# Editing a minibinder against an RNase H type-1 domain-containing protein

The target is an RNase H type-1 domain-containing protein from Dipteronia.

Target sequence: MLNVKDLCVDSKKMKNNRIVDWKPPAFDSLKFNVDGSVVGKPGPAGVGGVLRDFNGKILCLFSYHMGILDSNVAELWAIKIAMDLCLSNPMITGRSISIVSNSKVAVSWVNEGDFGSLDHYNIINDIRINMRSFGDVEVVHESRVFNSFADSLVKMGFSQSGDFVEWGDL

Starting minibinder: DEKEREKKKIRVLELLTAVFRSLKDGSDTEEKRKRRRELIDEAKEILEELAGDPDNRRFVREFYQFVAELEAAMRRRQ

This is the structural model for those sequences.
């Protein structure tokens, strides 16, 4: 249902809003949508992510409450956690994975190695090392509009529900 | 208001992640099966409330799909 409907099969003329559903990854690939956000500037941060296969089946969820961060660092942590989770699970290694963030800045830092400050160097370097170890993984940008599940997981993190990682049947 | 809407969305996520977690649990009892149904039913009620506002359409569609996935897994668990 999710994949076919995501191809705008449900796109009967929508009158007042352009609603865009989650976009599946390529056939037999996995997609990890991640998000990081802060309350205030700076402030408490939350990060979250959802891993899905090309049919939309949920394979992993995470939600973490982080300490005091700026928003760009929170987005980097969301990517790092997703990369670490992928690397940690033998059932996921060997697959093709797209880690998707709505932060152009964080994606640029990871892909281009731009280190705005020394504080970011270690986390960006860790992500890049783990991407090389994993093999077939990319970090890409997509608009927040496609990221509503991850956004909700971030907000759950702010509610002090406790940090979690949950794996589904693989 | 908007804060109340966000509380409802978080509650749906809490309910569905609790079901998701329960399905990975090794032991499966009648009480656990009944509890999962209760959590799903509560989540569906909230989703129906949210569906009344077109601004929630993406959330509602995505989380009804999550419900369907969980229900299928519950049937397979037997």
């Amino acid at each position: 249902m999710l994949n076919v409907k995501d191809l705008c099969v449900d796109s009967k003329k929508m009158k007042n809003n352009r609603i865009v559903d989650w976009k599946p990854p390529a056939f037999d690939s996995l997609k990890f949508n991640v998000d990081g956000s802060v309350v205030g500037k700076p402030g408490p941060a939350g990060v979250g992510g959802v891993l899905r296969d090309f049919n939309g089946k949920i394979l992993c969820l995470f939600s973490y409450h982080m300490g005091i961060l700026d928003s760009n660092v929170a987005e980097l942590w969301a990517i790092k956690i997703a990369m670490d989770l992928c690397l940690s699970n033998p059932m996921i290694t060997g697959r093709s994975i797209s880690i998707v963030s709505n932060s152009k800045v964080a994606v640029s830092w990871v892909n281009e190695g731009d280190f705005g400050s020394l504080d970011h160097y270690n986390i960006i370097n860790d992500i890049r090392i783990n991407m090389r170890s994993f093999g077939d993984v990319e970090v890409v940008h997509e608009s927040r509009v496609f990221n509503s599940f991850a956004d909700s997981l971030v907000k759950m993190g702010f509610s002090q529900s406790g940090d979690f990682v949950e794996w589904g049947d693989l | 208001d908007e804060k109340e809407r966000e509380k409802k969305k978080i509650r749906v996520l809490e309910l569905l992640t609790a079901v998701f977690r329960s399905l990975k649990d090794g032991s499966d009892t009648e009480e656990k099966r009944k509890r999962r149904r209760e959590l799903i039913d509560e989540a569906k009620e909230i989703l129906e409330e949210l569906a009344g506002d077109p601004d929630n359409r993406r959330f509602v569609r995505e989380f009804y799909q999550f419900v369907a996935e969980l229900e299928a897994a519950m049937r397979r668990r037997q």

All structures and outcomes here are computed predictions, and no binding has been measured.

## Glu62 to Ser

What happens when Glu62, in the binder's third helix, becomes Ser?

Predicted affinity is about the same as for the parent, the best design so far. Glu62 forms a salt bridge with target Arg52 and a hydrogen bond with Ser148. Serine loses both but still touches target Phe149. The binder shifts, bringing its Val60 against target Leu7 and its Gln65 against target Ile19, which may compensate. The parent stays.

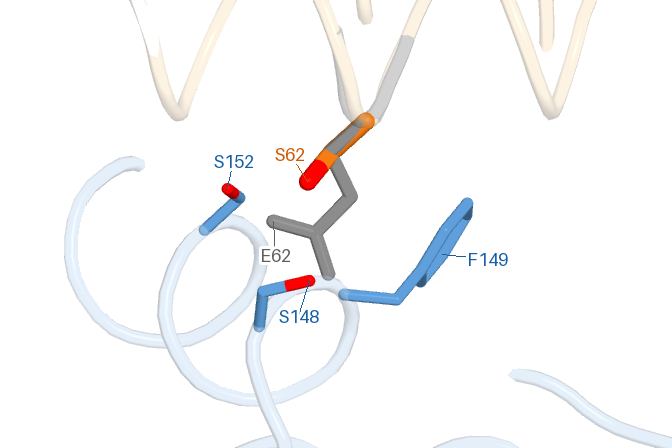
Glu62 to Ser near target Ser148, Phe149 and Ser152, with the old binder laid onto the new pose, the old side chain gray, the new one orange and the target's residues blue. In every panel, a dashed line is a polar contact in that particular model; the text goes by what most predictions agree on, which may be fewer bonds.

## Phe20 to Trp, Phe63 to His and Phe66 to Tyr

How does the binder fare with Phe20 changed to Trp, Phe63 to His and Phe66 to Tyr?

The combination is predicted to be severely damaging and is dropped. In the parent, first-helix Phe20 lies against target Ile58, Leu61 and Glu166 through Gly168. Third-helix Phe63 and Phe66 meet target Phe149, with Phe66 also reaching Ile58. The candidate cannot be placed reliably on the target. Added bulk and polarity may disrupt this largely hydrophobic contact, though no single edit can be blamed.

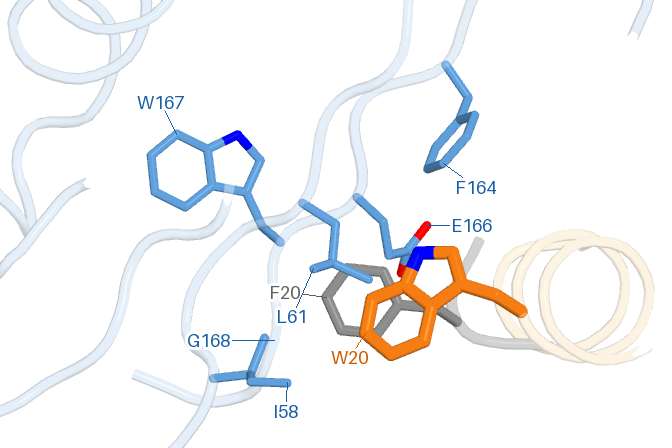
Phe20 to Trp, with target Ile58, Leu61, Phe164, Glu166, Trp167 and Gly168.

## Phe20 to Asp

What does changing Phe20 alone to Asp do?

This candidate is predicted to bind far more weakly, so Phe20 stays. Again, no dependable bound arrangement emerges. Aspartate probably cannot replace the ring's packing on target Ile58, Leu61 and Trp167, and it would put a negative charge beside the target's Glu166.

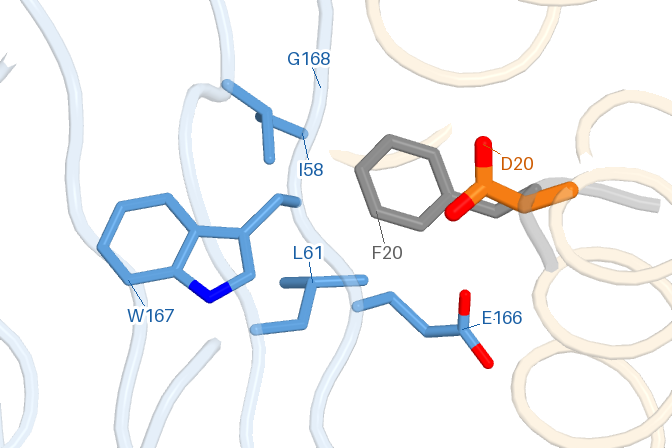
Phe20 to Asp, with target Ile58, Leu61, Glu166, Trp167 and Gly168.

## Glu14 to Tyr

What follows from changing Glu14, in the first helix, to Tyr?

The edit is predicted to be tolerated, without a gain. Both side chains rest on target Met156, and the ring finds no new partner. The parent is unchanged.

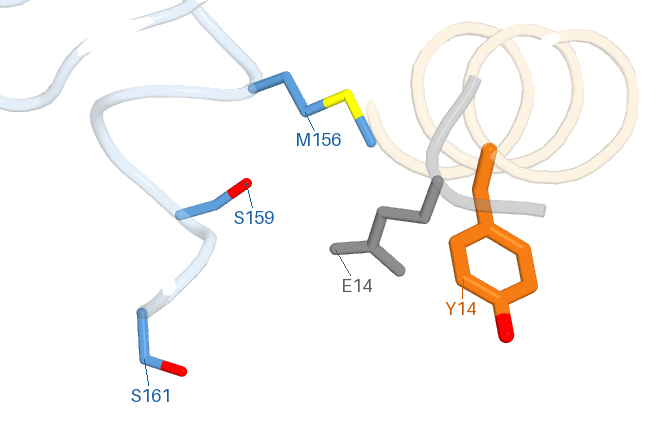
Glu14 to Tyr, with target Met156, Ser159 and Ser161.

## Glu6 to Arg, Glu14 to Arg and Phe63 to Tyr

Where does a candidate with Glu6 to Arg, Glu14 to Arg and Phe63 to Tyr stand?

Predicted affinity decreases sharply, and the edits are discarded. Glu6, in the first helix, has a salt bridge with target Lys155, whereas Arg6 shares the lysine's charge and makes no lasting contact. Arg14 keeps target Met156, reaches Gln160 and hydrogen-bonds to Ser159. Tyr63 trades packing on target Phe149 for a hydrogen bond to Ser152. The new bonds apparently fail to offset the losses, but the edits' separate effects are unknown.

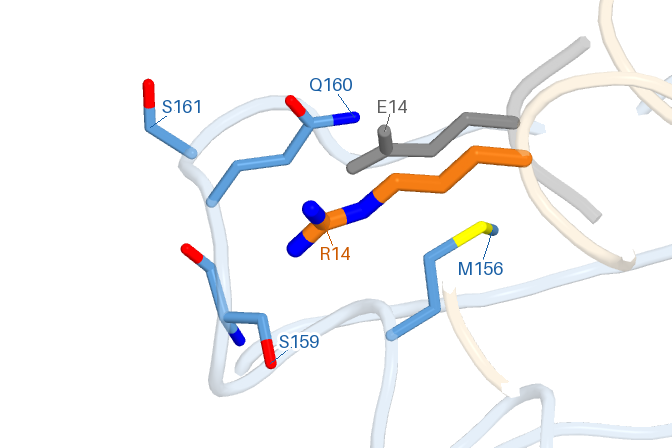
Glu14 to Arg, with target Met156, Ser159, Gln160 and Ser161.

## Arg21 to Met

What is the effect of turning first-helix Arg21 into Met?

It is predicted to be very harmful, and Arg21 is retained. Arginine both lies along target Glu166 and forms a salt bridge with it. Methionine keeps the packing but has no charge, and the binder moves. The charge pairing therefore seems to help hold this helix in place.

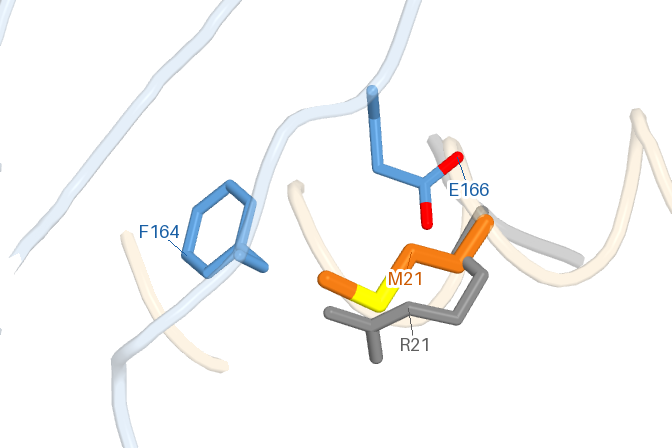
Arg21 to Met, with target Phe164 and Glu166.

## Lys24 to Arg, Arg58 to Gln and Glu69 to Gln

What comes of combining Lys24 to Arg, Arg58 to Gln and Glu69 to Gln?

Predicted affinity is much higher, and this candidate becomes the parent. In the first helix, Arg24 keeps the lysine's packing on target Trp167 and adds a hydrogen bond to its backbone. In the third, Gln58 gives up the arginine's contact with target Ile19 and bonds to the backbone of Val145. Gln69 preserves the glutamate's contact with target Lys57 and its bond to the Ile58 backbone, and now packs against Ile58 too. Arginine and glutamine are well suited to bonding with exposed backbone, which may contribute, but the credit belongs to the set.

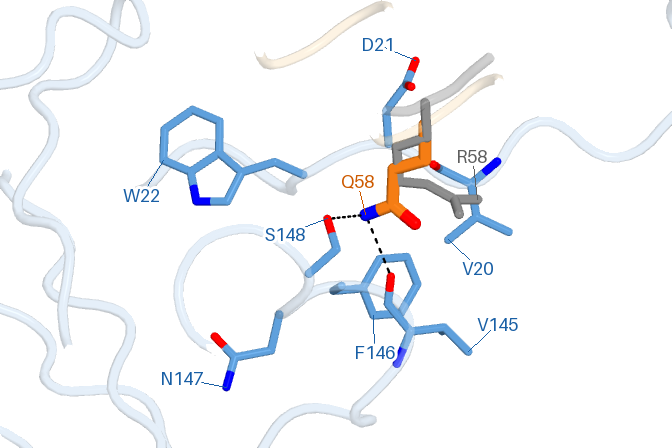
Arg58 to Gln, with target Val20, Asp21, Trp22 and Val145 through Ser148.

## Phe63 to Ala

How does the new parent respond when Phe63 becomes Ala?

The edit is predicted to be advantageous and is carried forward. Alanine still touches target Phe149, and the binder's Phe59 now settles against target Phe149 and Ser152. Meanwhile, binder Phe20 loses target Leu61, and binder Glu62 loses its bond to target Ser148. Removing one ring may let a neighboring ring fit better, outweighing those losses.

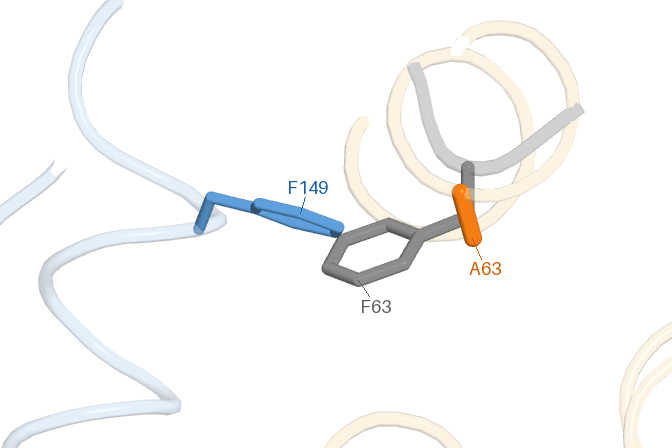
Phe63 to Ala, with target Phe149.

## Thr17 to Val, Glu31 to Ala and Arg36 to Tyr

What do Thr17 to Val, Glu31 to Ala and Arg36 to Tyr do together?

They are predicted to be harmless but no help, so the parent stays. First-helix Thr17 touches target Phe164 and Glu166. Valine, similar in shape but nonpolar, keeps only Phe164, while binder Phe20 regains target Leu61. Positions 31 and 36, in the second helix, have no stable target contact before or after.

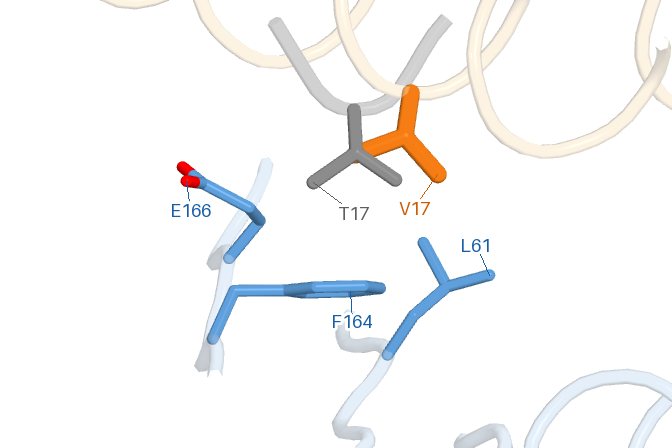
Thr17 to Val, with target Leu61, Phe164 and Glu166.

## Asn56 to Val

What happens if Asn56, in the third helix, becomes Val?

Predicted affinity hardly moves. Neither side chain holds a contact with the target, so the added hydrophobic surface presumably has nothing to bury against. The edit is not kept.

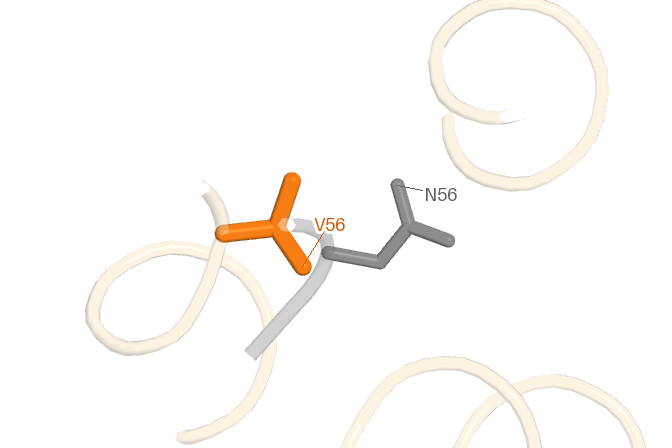
Asn56 to Val, with no target residue close enough to draw.

## Asp55 to Glu

And if the neighboring Asp55 becomes Glu?

The candidate is predicted to bind about as tightly as the parent, which stays. Glutamate carries the same charge on a longer side chain, but like aspartate it finds no steady partner on the target.

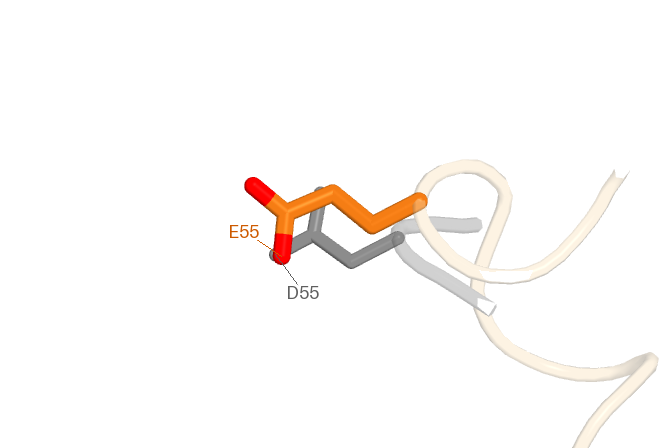
Asp55 to Glu, with no target residue close enough to draw.

## Glu14 to Tyr, Gln58 to Ile and Ala63 to Arg

How do Glu14 to Tyr, Gln58 to Ile and Ala63 to Arg work out?

The set is predicted to be tolerated, with no advantage, and is not adopted. In this parent, Glu14 hydrogen-bonds to target Ser161 and Gln58 rests on target Ser148. Tyr14 instead meets target Gln160, and Ile58 meets target Ile19. Arg63 keeps target Phe149 and bonds to Ser152, so a long side chain can fit here.

Elsewhere, binder Phe20 regains target Leu61 and binder Glu62 its bond to Ser148. The binder's Glu6 and Ile10 stop packing on target Lys155, however, and its Phe59 leaves Phe149. Gains and losses appear to cancel.

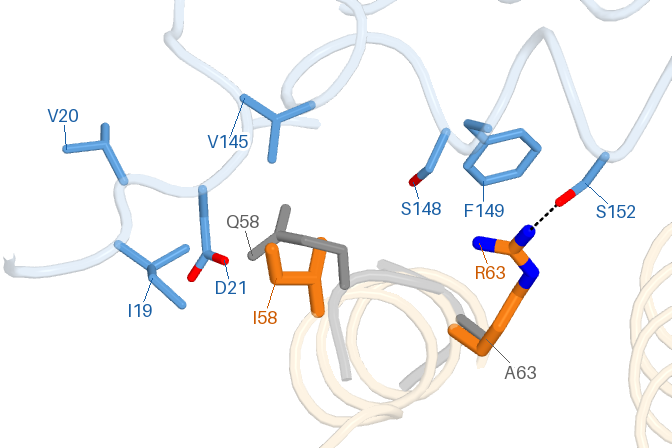
Gln58 to Ile and Ala63 to Arg, with target Ile19, Val20, Asp21, Val145, Ser148, Phe149 and Ser152.

## Phe20 to Tyr, Phe59 to Val and Arg61 to Asn

What results from Phe20 to Tyr, Phe59 to Val and Arg61 to Asn?

Predicted affinity is far lower, and the parent stands. Tyr20 occupies much the same site as phenylalanine, adding hydrogen bonds to the target backbone at Ile58 and Gly168. Val59 only grazes target Ser148 and Ser152, where Phe59 packs on Phe149 and Ser152, and binder Ala63 also loses Phe149. Position 61 has no lasting contact in either design. Poorer coverage of target Phe149 is a plausible cause, though a cost from the other edits cannot be excluded.

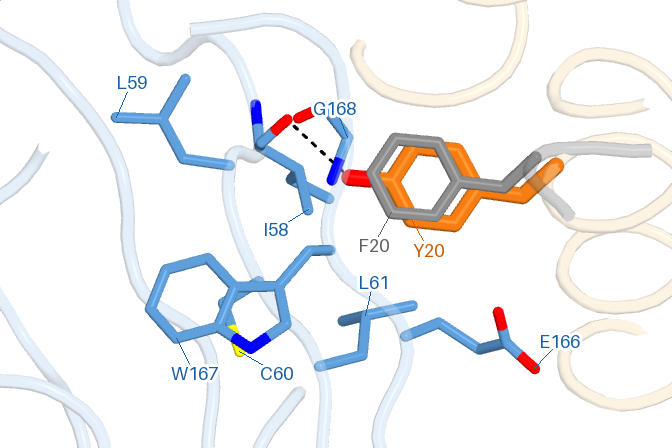
Phe20 to Tyr, with target Ile58 through Leu61 and Glu166 through Gly168.

## Lys9 to Ser

What does swapping first-helix Lys9 for Ser do?

The swap is predicted to be neutral and is left behind. Either residue only brushes target Ser152. The salt bridge between binder Glu6 and target Lys155 also disappears, suggesting that this pair is not essential.

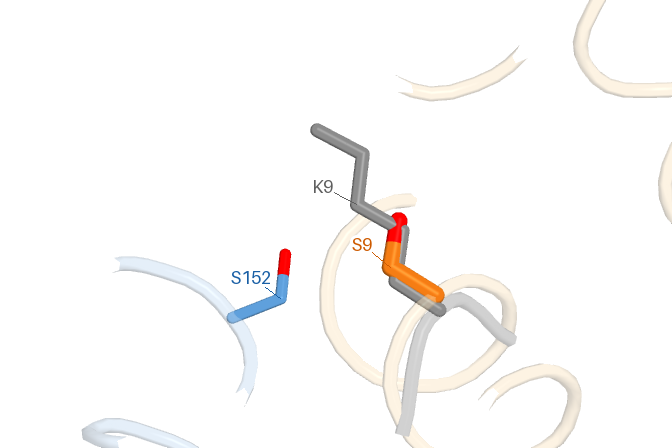
Lys9 to Ser, with target Ser152.

## Ile10 to Lys, Glu62 to Asp and Phe66 to Pro

How does a candidate with Ile10 to Lys, Glu62 to Asp and Phe66 to Pro compare?

It is predicted to bind much more weakly and is set aside. In the parent, Ile10 packs on target Lys155 and Met156, Glu62 pairs with target Arg52, and Phe66 covers target Ile58, Leu61 and Phe149. The candidate has no trustworthy placement, so causes can only be inferred. Lys10 could repel target Lys155, Asp62 has less reach, and Pro66 removes a ring while probably distorting the helix.

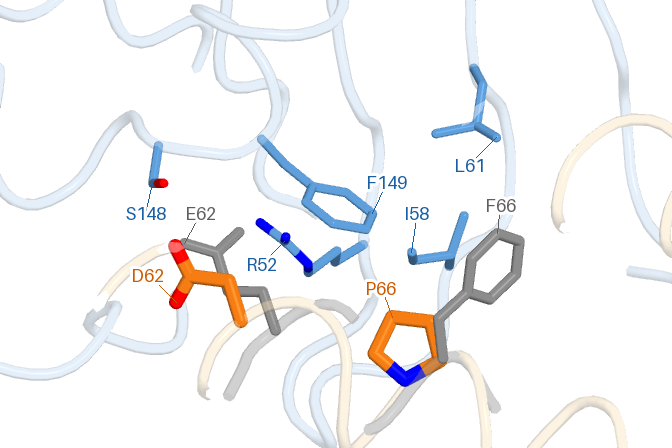
Glu62 to Asp and Phe66 to Pro, with the candidate laid onto the parent's pose near target Arg52, Ile58, Leu61, Ser148 and Phe149.

## Glu14 to Ala

What happens when Glu14 becomes Ala?

Predicted affinity is essentially unchanged, and the parent stays. Alanine gives up the hydrogen bond to target Ser161 and only skims Met156. As with tyrosine, this suggests that position 14 contributes little.

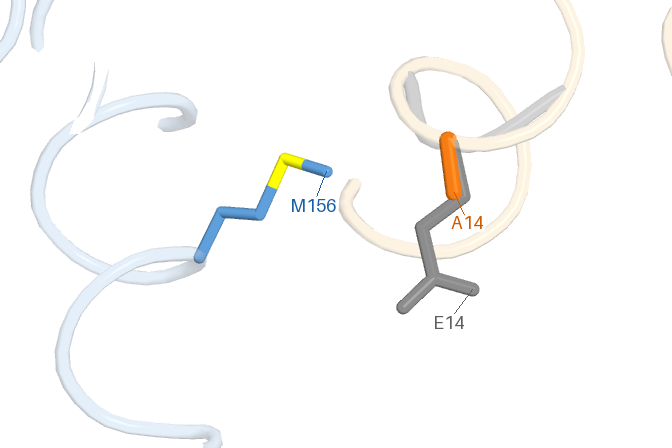
Glu14 to Ala near target Met156, with the old binder laid onto the new pose.

## The final design

The best design carries Lys24 to Arg, Arg58 to Gln, Phe63 to Ala and Glu69 to Gln. It is predicted to bind much more tightly than the starting minibinder, with a confidently modelled interface.

Final sequence: DEKEREKKKIRVLELLTAVFRSLRDGSDTEEKRKRRRELIDEAKEILEELAGDPDNRQFVREAYQFVAQLEAAMRRRQ

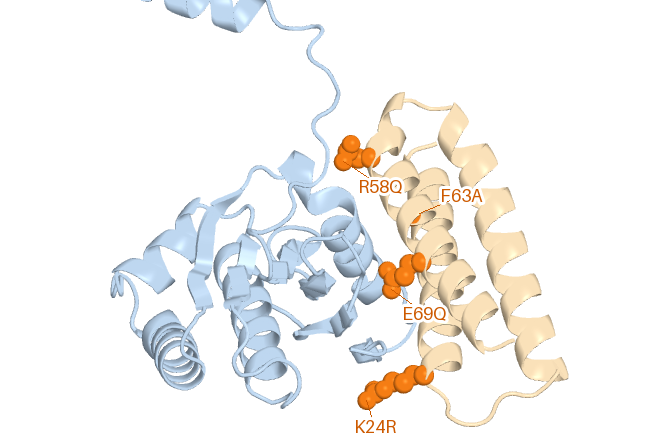
The final complex, with the target pale blue, the binder pale orange and the side chains that differ from the start as orange spheres.

## What does this target want from a binder?

The predictions favor hydrophobic packing from the first and third helices. Binder Phe20 lies against target Ile58 and Glu166 through Gly168, while binder Leu13, Phe59 and Phe66 gather around target Phe149, and Ile10 meets target Lys155 and Met156. Leu13 is untested, and the support for Ile10, Phe59 and Phe66 comes only from combined edits. At position 63, alanine is favored over phenylalanine, though arginine is tolerated alongside other edits.

Among polar residues, the predictions favor positively charged Arg21 opposite target Glu166, and Arg24, Gln58 and Gln69 as a group. The backbone bonds of Arg24 and Gln58 do not persist in the final design, whereas that of Gln69 does. Binder positions 9, 14, 55 and 56 accept the edits tried, and Glu62 can become serine in the starting design.

The predictions argue against an acid at position 20 or losing the charge at 21 and, less directly, against shrinking Phe59 or putting proline at 66. Extra hydrogen bonds are no guarantee of higher predicted affinity when packing is lost with them.